We begin with a 70-residue minibinder and its target, 50S ribosomal protein L24 from Sulfolobales. Every structure we discuss is a computed model, and every binding outcome is a prediction drawn from such models.

Here is the target: MDKVKVVARLSNDLIKEYNIKRITVRKDDTVRVIRGDNFGFEGKVTQVYHDTGRIAIEGLTRKKSDGTPIYIRVHASKVEITKLNTNDPRRREIINRISSSKKGGSKER

And here is the starting design: PDFEFEDEEDYKIYQEVFRVLRRRHPEIVRAALKELGLPEKSEYPESELGRLMNAVFEGLDKADEEEEEQ

Here is the predicted structure of the unmutated complex.
């Protein structure tokens, strides 16, 4: 299946910590909306829509005409990652690989 | 401006994102091009691409809303 890249910038604090400017968004990452109608909302990513390049954020919903709550789908360009989900060892390997390719010295303090 | 690119790498990412969206959702992309008065091209400069991505995502939002309204 042809996938749309779902890439978001990291917060300034995370860029300094990991020396990574942007990364593919994963479920359970914490993001903050930095542009658009939902500016300022922060929450955990509950779903990633690889067909459109969008994400759903926990607690960020709207109501259908029948009152059913549904997730507002936010495209990744309008958010920044404020906390990376590192519970998955495969994600940790990816993060380490990206961070190491930028000369992991930024992490050595 | 709703859609700003931080650097050239960001712009290249969204050029590729647009290419994939054009293939997967050709009707939405075609409508966005028509709305902005832009011809079909292999590549769009930053100012055009930013507006185009915004229009495409708005079109995706409308399509989702119309299905959910049923």
């Amino acid at each position: 299946m042809d996938k749309v890249k779902v890439v978001a910038r990291l917060s300034n604090d995370l860029i300094k910590e990991y020396n990574i400017k942007r990364i593919t968004v994963r479920k359970d990452d914490t993001v903050r909306v930095i542009r658009g109608d939902n500016f300022g909302f922060e929450g955990k990513v509950t779903q990633v829509y690889h067909d459109t390049g969008r994400i759903a954020i926990e607690g960020l919903t709207r109501k259908k005409s029948d009152g059913t709550p549904i997730y507002i789908r936010v495209h990744a360009s309008k958010v920044e990652i404020t906390k990376l989900n590192t519970n998955d060892p495969r994600r940790r390997e990816i993060i380490n690989r990206i961070s190491s390719s930028k000369k992991g010295g930024s992490k050595e303090r | 401006p709703d859609f700003e690119f931080e650097d050239e790498e960001d712009y290249k990412i969204y050029q590729e994102v647009f290419r994939v969206l054009r293939r997967r959702h050709p009707e939405i992309v075609r409508a966005a091009l028509k709305e902005l008065g832009l011809p079909e091209k292999s590549e769009y400069p930053e100012s055009e691409l930013g507006r185009l991505m915004n229009a495409v995502f708005e079109g995706l939002d409308k399509a989702d809303e119309e299905e959910e309204e049923q």

The binder sits mainly on its first and third helices. On helix 1, Val17, Val20 and Leu21 gather around the target's Val4. On helix 3, Phe57 and Leu60 rest against the target's His75 and Thr52, while Asp61, Asp64 and Glu68 pair with target arginines. Acidic residues near the binder's N-terminus meet the target's Arg9, Lys21 and Arg22. Each trial makes one mutation in the best design so far, which we call the working design.

## Trial 1: Leu60 to Ile

We set the Leu60 to Ile variant against the working design, and its predicted binding is far inferior. Leu60, on helix 3, leans on the target's Thr52; with isoleucine, the binder cannot be placed reliably. The two residues are isomers, so shape may be the issue: isoleucine branches closer to the backbone and is less comfortable in a helix.

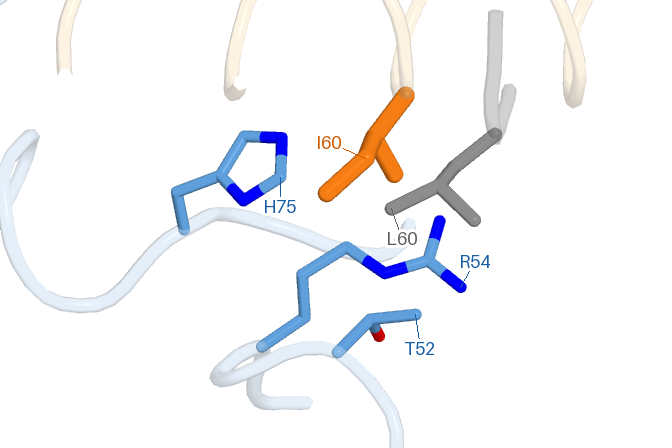
Leu60 to Ile, with the old side chain in gray, the new one in orange, and target residues Thr52, Arg54 and His75 in blue. The close-ups each come from a single predicted structure, whose polar contacts are dashed; the description keeps to bonds found in a majority of the models.

## Trial 2: Glu16 to Leu

Against the target, the Glu16 to Leu form is predicted to perform much worse than the working design. Glu16, on helix 1, lies along the target's Lys5, and the mutant gives no dependable complex. Leucine could offer similar nonpolar contact, so perhaps what is missed is the negative charge beside that lysine.

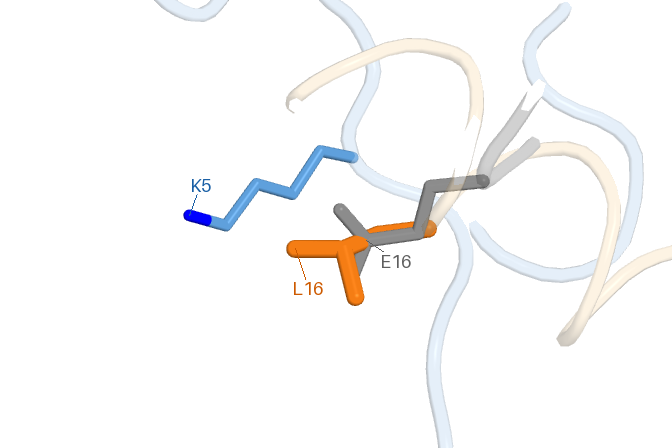
Glu16 to Leu beside the target's Lys5.

## Trial 3: Phe57 to Leu

For the Phe57 to Leu variant, modelled binding deteriorates sharply. The phenylalanine on helix 3 rests against the target's His75, and after the mutation the binder's position is uncertain. A branched, purely aliphatic side chain may be a poor partner for that flat, polar ring.

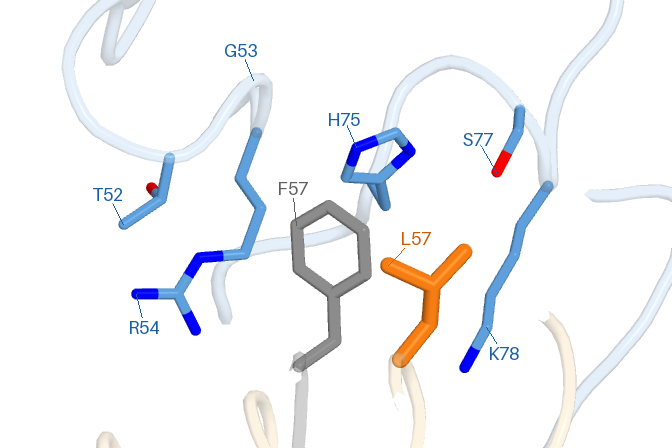
Phe57 to Leu, with target residues including His75, Ser77 and Lys78.

## Trial 4: Asp7 to Leu

Changing Asp7 to Leu makes the design bind far worse in the prediction. From the binder's opening loop, Asp7 forms salt bridges with the target's Lys21 and Arg22. No trustworthy arrangement emerges with leucine, which cannot pair with either charge, so the aspartate probably helps anchor this end. We are still working from the starting design.

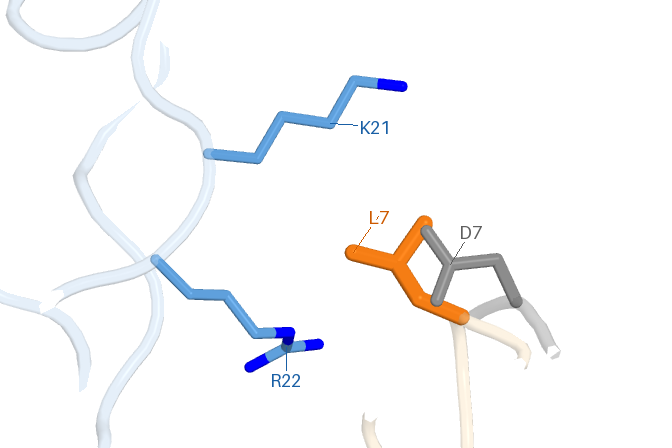
Asp7 to Leu beside the target's Lys21 and Arg22.

## Trial 5: Ser42 to Asp

Compared with the working design, the Ser42 to Asp variant has superior predicted binding. Position 42 lies in a binder loop, and neither residue makes lasting contact with the target, so contacts do not explain the gain. Extra negative charge might suit this basic target from a distance, or aspartate might steady the loop. We carry Asp42 forward.

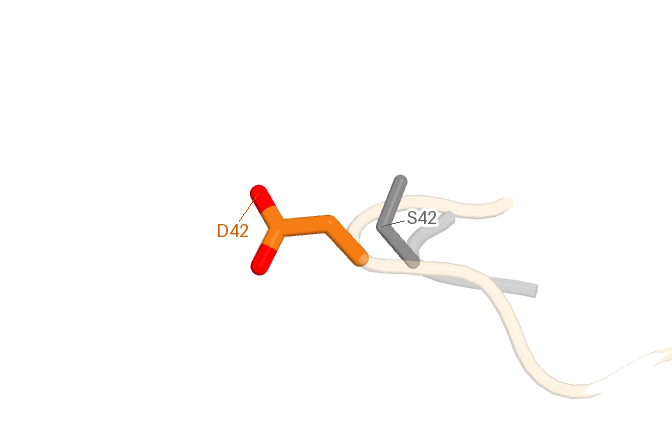
Ser42 to Asp, with no target residue near enough to draw.

## Trial 6: Asp2 to Glu

With the binder's Asp2 changed to Glu, the design is expected to perform about on a par with the working design. The backbone of this loop residue hydrogen-bonds to the target's Arg35, whereas glutamate holds no regular contact. That bond seems to contribute little, and we keep the aspartate.

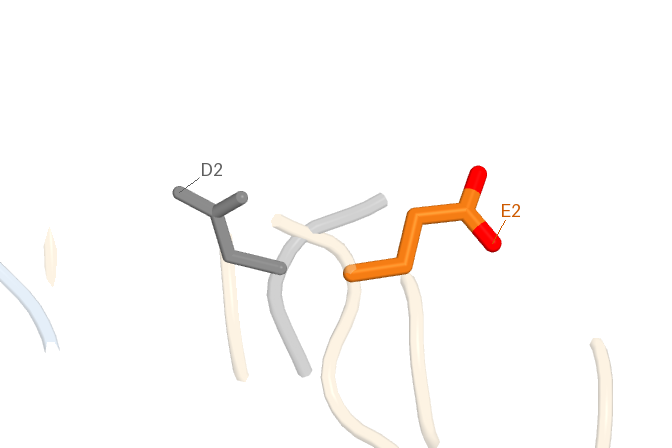
The binder's Asp2 to Glu, with no target residue within drawing range.

## Trial 7: Glu65 to Arg

For the Glu65 to Arg variant, predicted binding improves. This helix 3 position only grazes the target's Arg62, before and after, so the contacts offer no explanation. Notice that we have swapped a negative charge for a positive one near an arginine, so simple charge matching cannot be the whole story. Arg65 joins Asp42 in the working design.

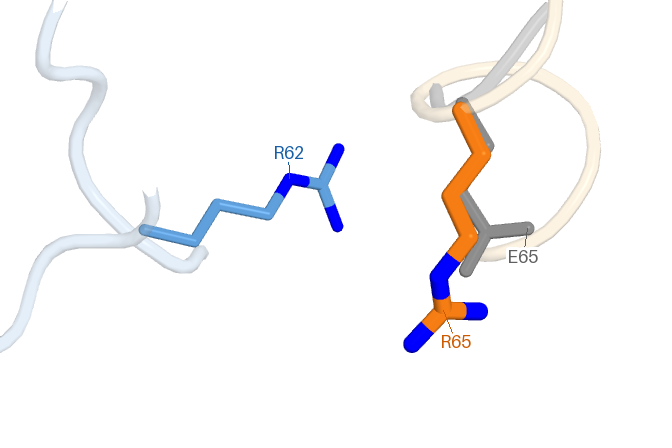
Glu65 to Arg near the target's Arg62.

## Trial 8: Val17 to Gln

The mutation Val17 to Gln is predicted to make binding much worse. Like valine, glutamine reaches from helix 1 to the target's Val4, and it adds a hydrogen bond to the backbone of target Lys5. Elsewhere, binder Asp10 gains a salt bridge with target Arg22, but binder Leu60 and Asp61 both let go of target His75. A longer, polar residue in this nonpolar cluster may shift how the whole binder sits.

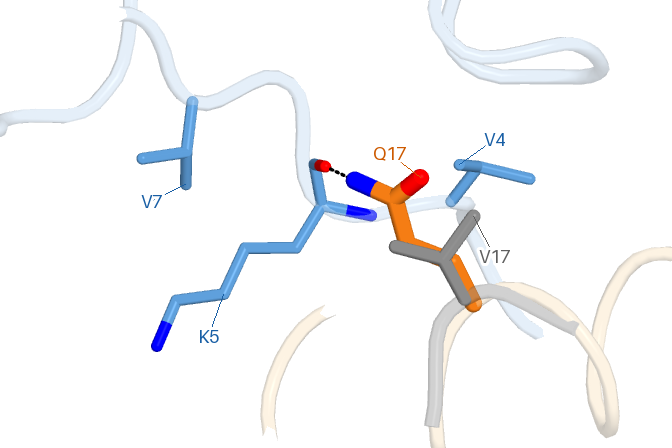
Val17 to Gln with the target's Val4, Lys5 and Val7.

## Trial 9: Tyr14 to Ile

Set against the working design, the Tyr14 to Ile variant shows greatly inferior computed binding. Tyrosine extends from helix 1 to lie against the target's Ser77, while isoleucine only brushes Ser77 and His75. The binder's Glu9, His25 and Leu60 also lose contacts, although its Asp61 picks up a salt bridge with target Arg62. The reach of the aromatic ring appears to help seat both helices.

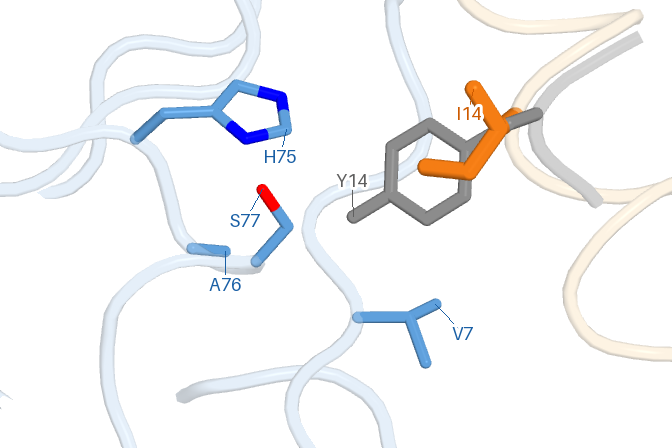
Tyr14 to Ile with the target's Val7, His75, Ala76 and Ser77.

## Trial 10: Ile13 to Leu

The Ile13 to Leu form performs roughly level with the working design in the models. Isoleucine, on helix 1, scarcely reaches the target's Val7 and Arg22. Leucine settles against target Lys5 and Val7, while binder Glu9 stops leaning on Arg22. The gain and loss may cancel, and Ile13 stays.

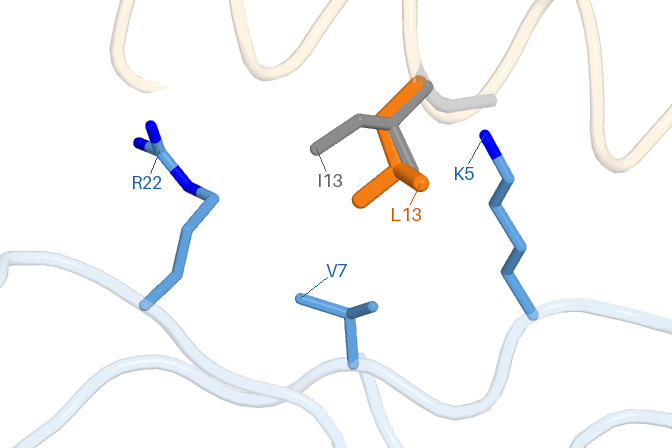
Ile13 to Leu with the target's Lys5, Val7 and Arg22.

## Trial 11: Asp64 to Glu

For the Asp64 to Glu variant, expected binding falls steeply. Both acids, on helix 3, form salt bridges with the target's Arg54 and Arg73 and lie against Arg73. The binder's Asp10 and Arg24 even gain polar contacts, while its His25 comes away from target Thr52. These changes hardly account for so large a drop; possibly the longer side chain keeps its salt bridges only by straining the fit.

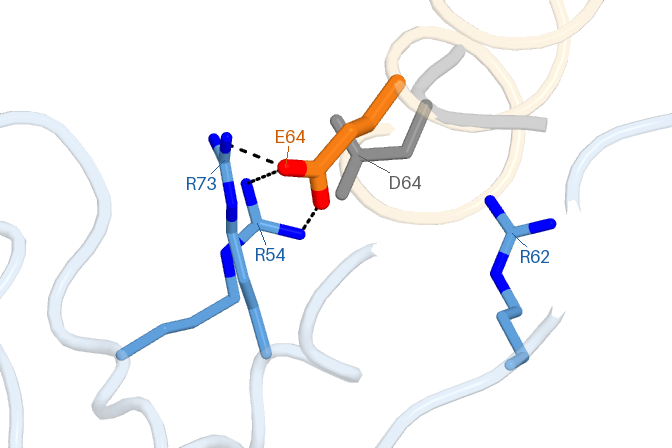
Asp64 to Glu among the target's Arg54, Arg62 and Arg73.

## Trial 12: Asp10 to Gln

Changing Asp10 to Gln makes no clear difference to predicted binding. Aspartate, on helix 1, is only in glancing contact with the target's Arg22. Glutamine rests against it more fully, but binder Glu9 ceases to, so one neighbor may simply be standing in for another. We keep Asp10.

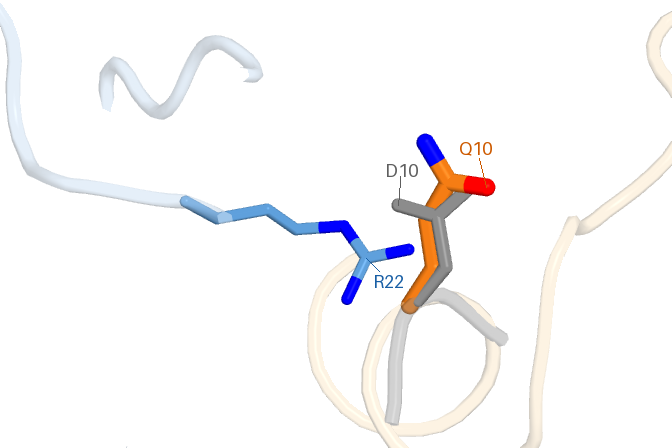
Asp10 to Gln beside the target's Arg22.

## Trial 13: Leu60 to Trp

We compare the Leu60 to Trp variant with the working design and find its modelled binding far inferior. Leucine now touches the target's Thr52 and His75; tryptophan keeps both and reaches Arg54 too. However, binder Leu21 and His25 lose Thr52, and binder Asp61 trades target Arg54 for Lys78. Although binder Glu68 gains contact with target Arg62, the large ring seems to crowd its neighbors out.

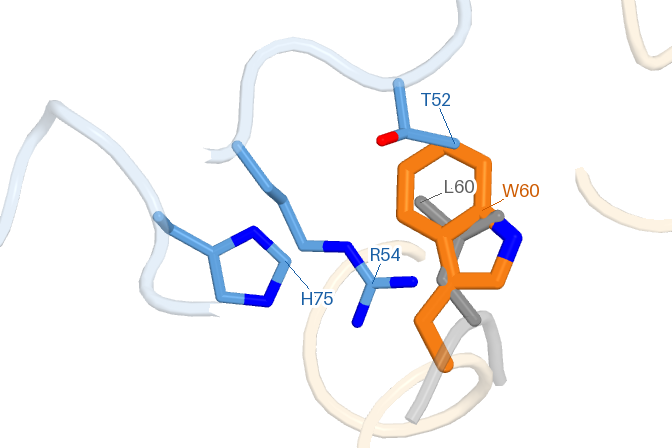
Leu60 to Trp with the target's Thr52, Arg54 and His75.

## Trial 14: Phe57 to Glu

Against the target, the Phe57 to Glu form is predicted to perform better than the working design. Phenylalanine lies against the target's His75 and Ser77. Glutamate stays against His75, hydrogen-bonds to Ser77, and also bonds to His75 through its own backbone. This polar patch apparently accepts an aromatic ring but prefers a hydrogen-bonding side chain, and the leucine we tried earlier is neither. Glu57 enters the working design.

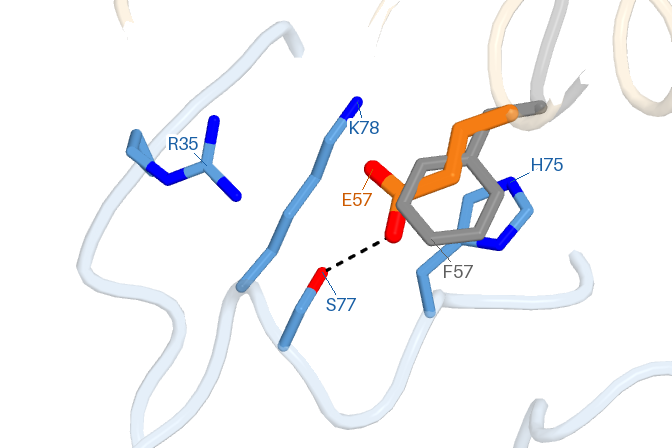
Phe57 to Glu with the target's Arg35, His75, Ser77 and Lys78.

## Trial 15: Val20 to Trp

For the Val20 to Trp variant, computed binding deteriorates badly. Valine, on helix 1, fits against the target's Asp2 and Val4, and with tryptophan the model finds no convincing placement. There is probably too little room for such a ring where the target's N-terminal stretch meets the helix.

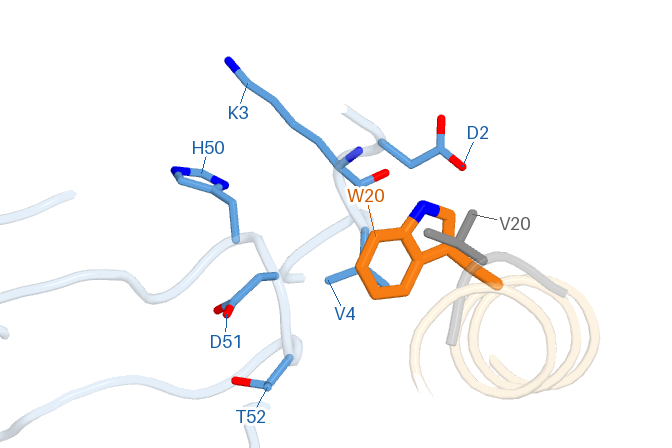
Val20 to Trp, with target residues including Asp2, Val4, Asp51 and Thr52.

## Trial 16: Leu21 to Phe

The mutation Leu21 to Phe is expected to make the design bind much worse. Either residue reaches from helix 1 to the target's Val4 and Thr52, but with phenylalanine, binder His25 loses its contact with Thr52. That is a small visible change for a large penalty, and we can only infer that the extra bulk spoils a close fit.

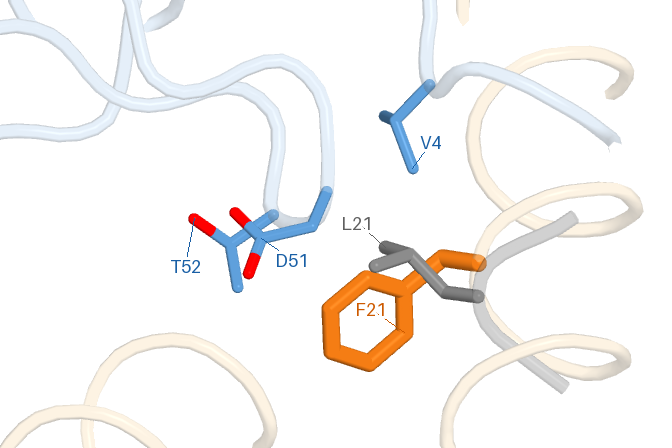
Leu21 to Phe with the target's Val4, Asp51 and Thr52.

## Trial 17: Glu57 to Gln

Set beside the working design, the Glu57 to Gln variant is practically indistinguishable in predicted binding. Glutamine keeps the same contact with the target's His75 and the same hydrogen bonds to His75 and Ser77. This suggests that hydrogen bonding and shape matter more here than negative charge. Glu57 remains.

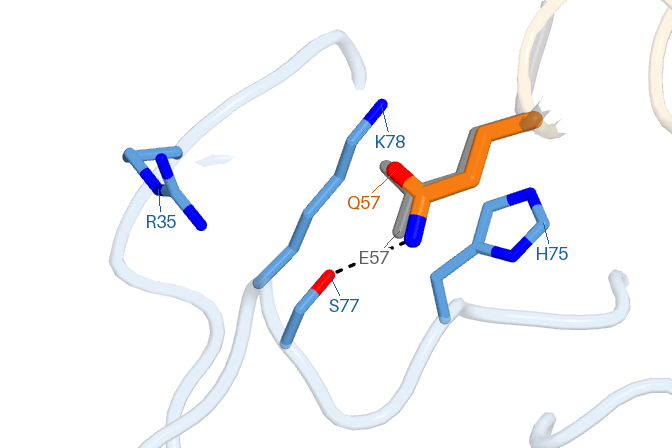
Glu57 to Gln with the target's Arg35, His75, Ser77 and Lys78.

## Trial 18: Leu60 to Ser

The Leu60 to Ser form performs worse than the working design in the prediction. Where leucine rests on the target's Thr52 and His75, serine only skims Arg54 and His75, though binder Asp61 gains a salt bridge with target Lys78. The loss is milder than with isoleucine or tryptophan, so a gap here may cost less than an ill-fitting side chain. We keep Leu60.

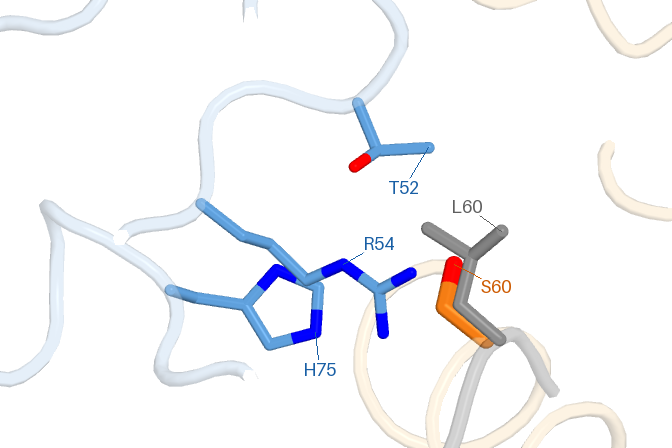
Leu60 to Ser with the target's Thr52, Arg54 and His75.

## The resulting design

The best design overall carries Ser42 to Asp, Phe57 to Glu and Glu65 to Arg. Its complex is modelled with confidence, and it is predicted to bind far better than the starting design.

Here is its sequence: PDFEFEDEEDYKIYQEVFRVLRRRHPEIVRAALKELGLPEKDEYPESELGRLMNAVEEGLDKADREEEEQ

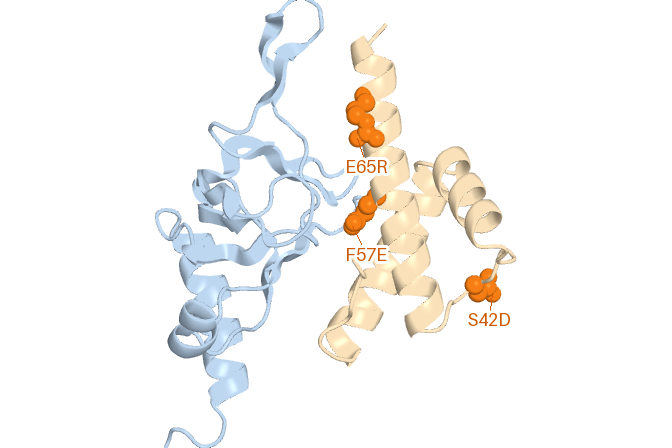
The whole final complex, with the target in pale blue, the binder in pale orange, and the changed side chains Asp42, Glu57 and Arg65 as orange spheres.

So what does this target want from a binder? The predictions favor a closely fitted nonpolar center: binder Val17, Val20 and Leu21 around the target's Val4, and binder Leu60 against its Thr52 and His75. Beside these, they favor the long aromatic side chain of binder Tyr14, and glutamate or glutamine at position 57 to hydrogen-bond with the target's His75 and Serine77 patch.

Around that center, they favor acids facing basic residues: binder Asp7 at target Lys21 and Arg22, and binder Asp64, with its short side chain, at target Arg54 and Arg73. Binder Glu16 is preferred over leucine, although it is not among the final contacts. The binder's Arg23, Asp61 and Glu68 add salt bridges that no trial tests directly. Binder positions 2, 10 and 13 tolerate the modest changes tried, while Asp42 and Arg65 help for reasons the contacts do not reveal.

Finally, the predictions steer us away from bulky rings at binder positions 20, 21 and 60, from glutamine at 17 or serine at 60, and from aliphatic replacements at 7, 14, 16 and 57. They also urge caution with swaps that look conservative, since Leu60 to Ile and Asp64 to Glu both preserve the chemistry and both cost a great deal of predicted binding.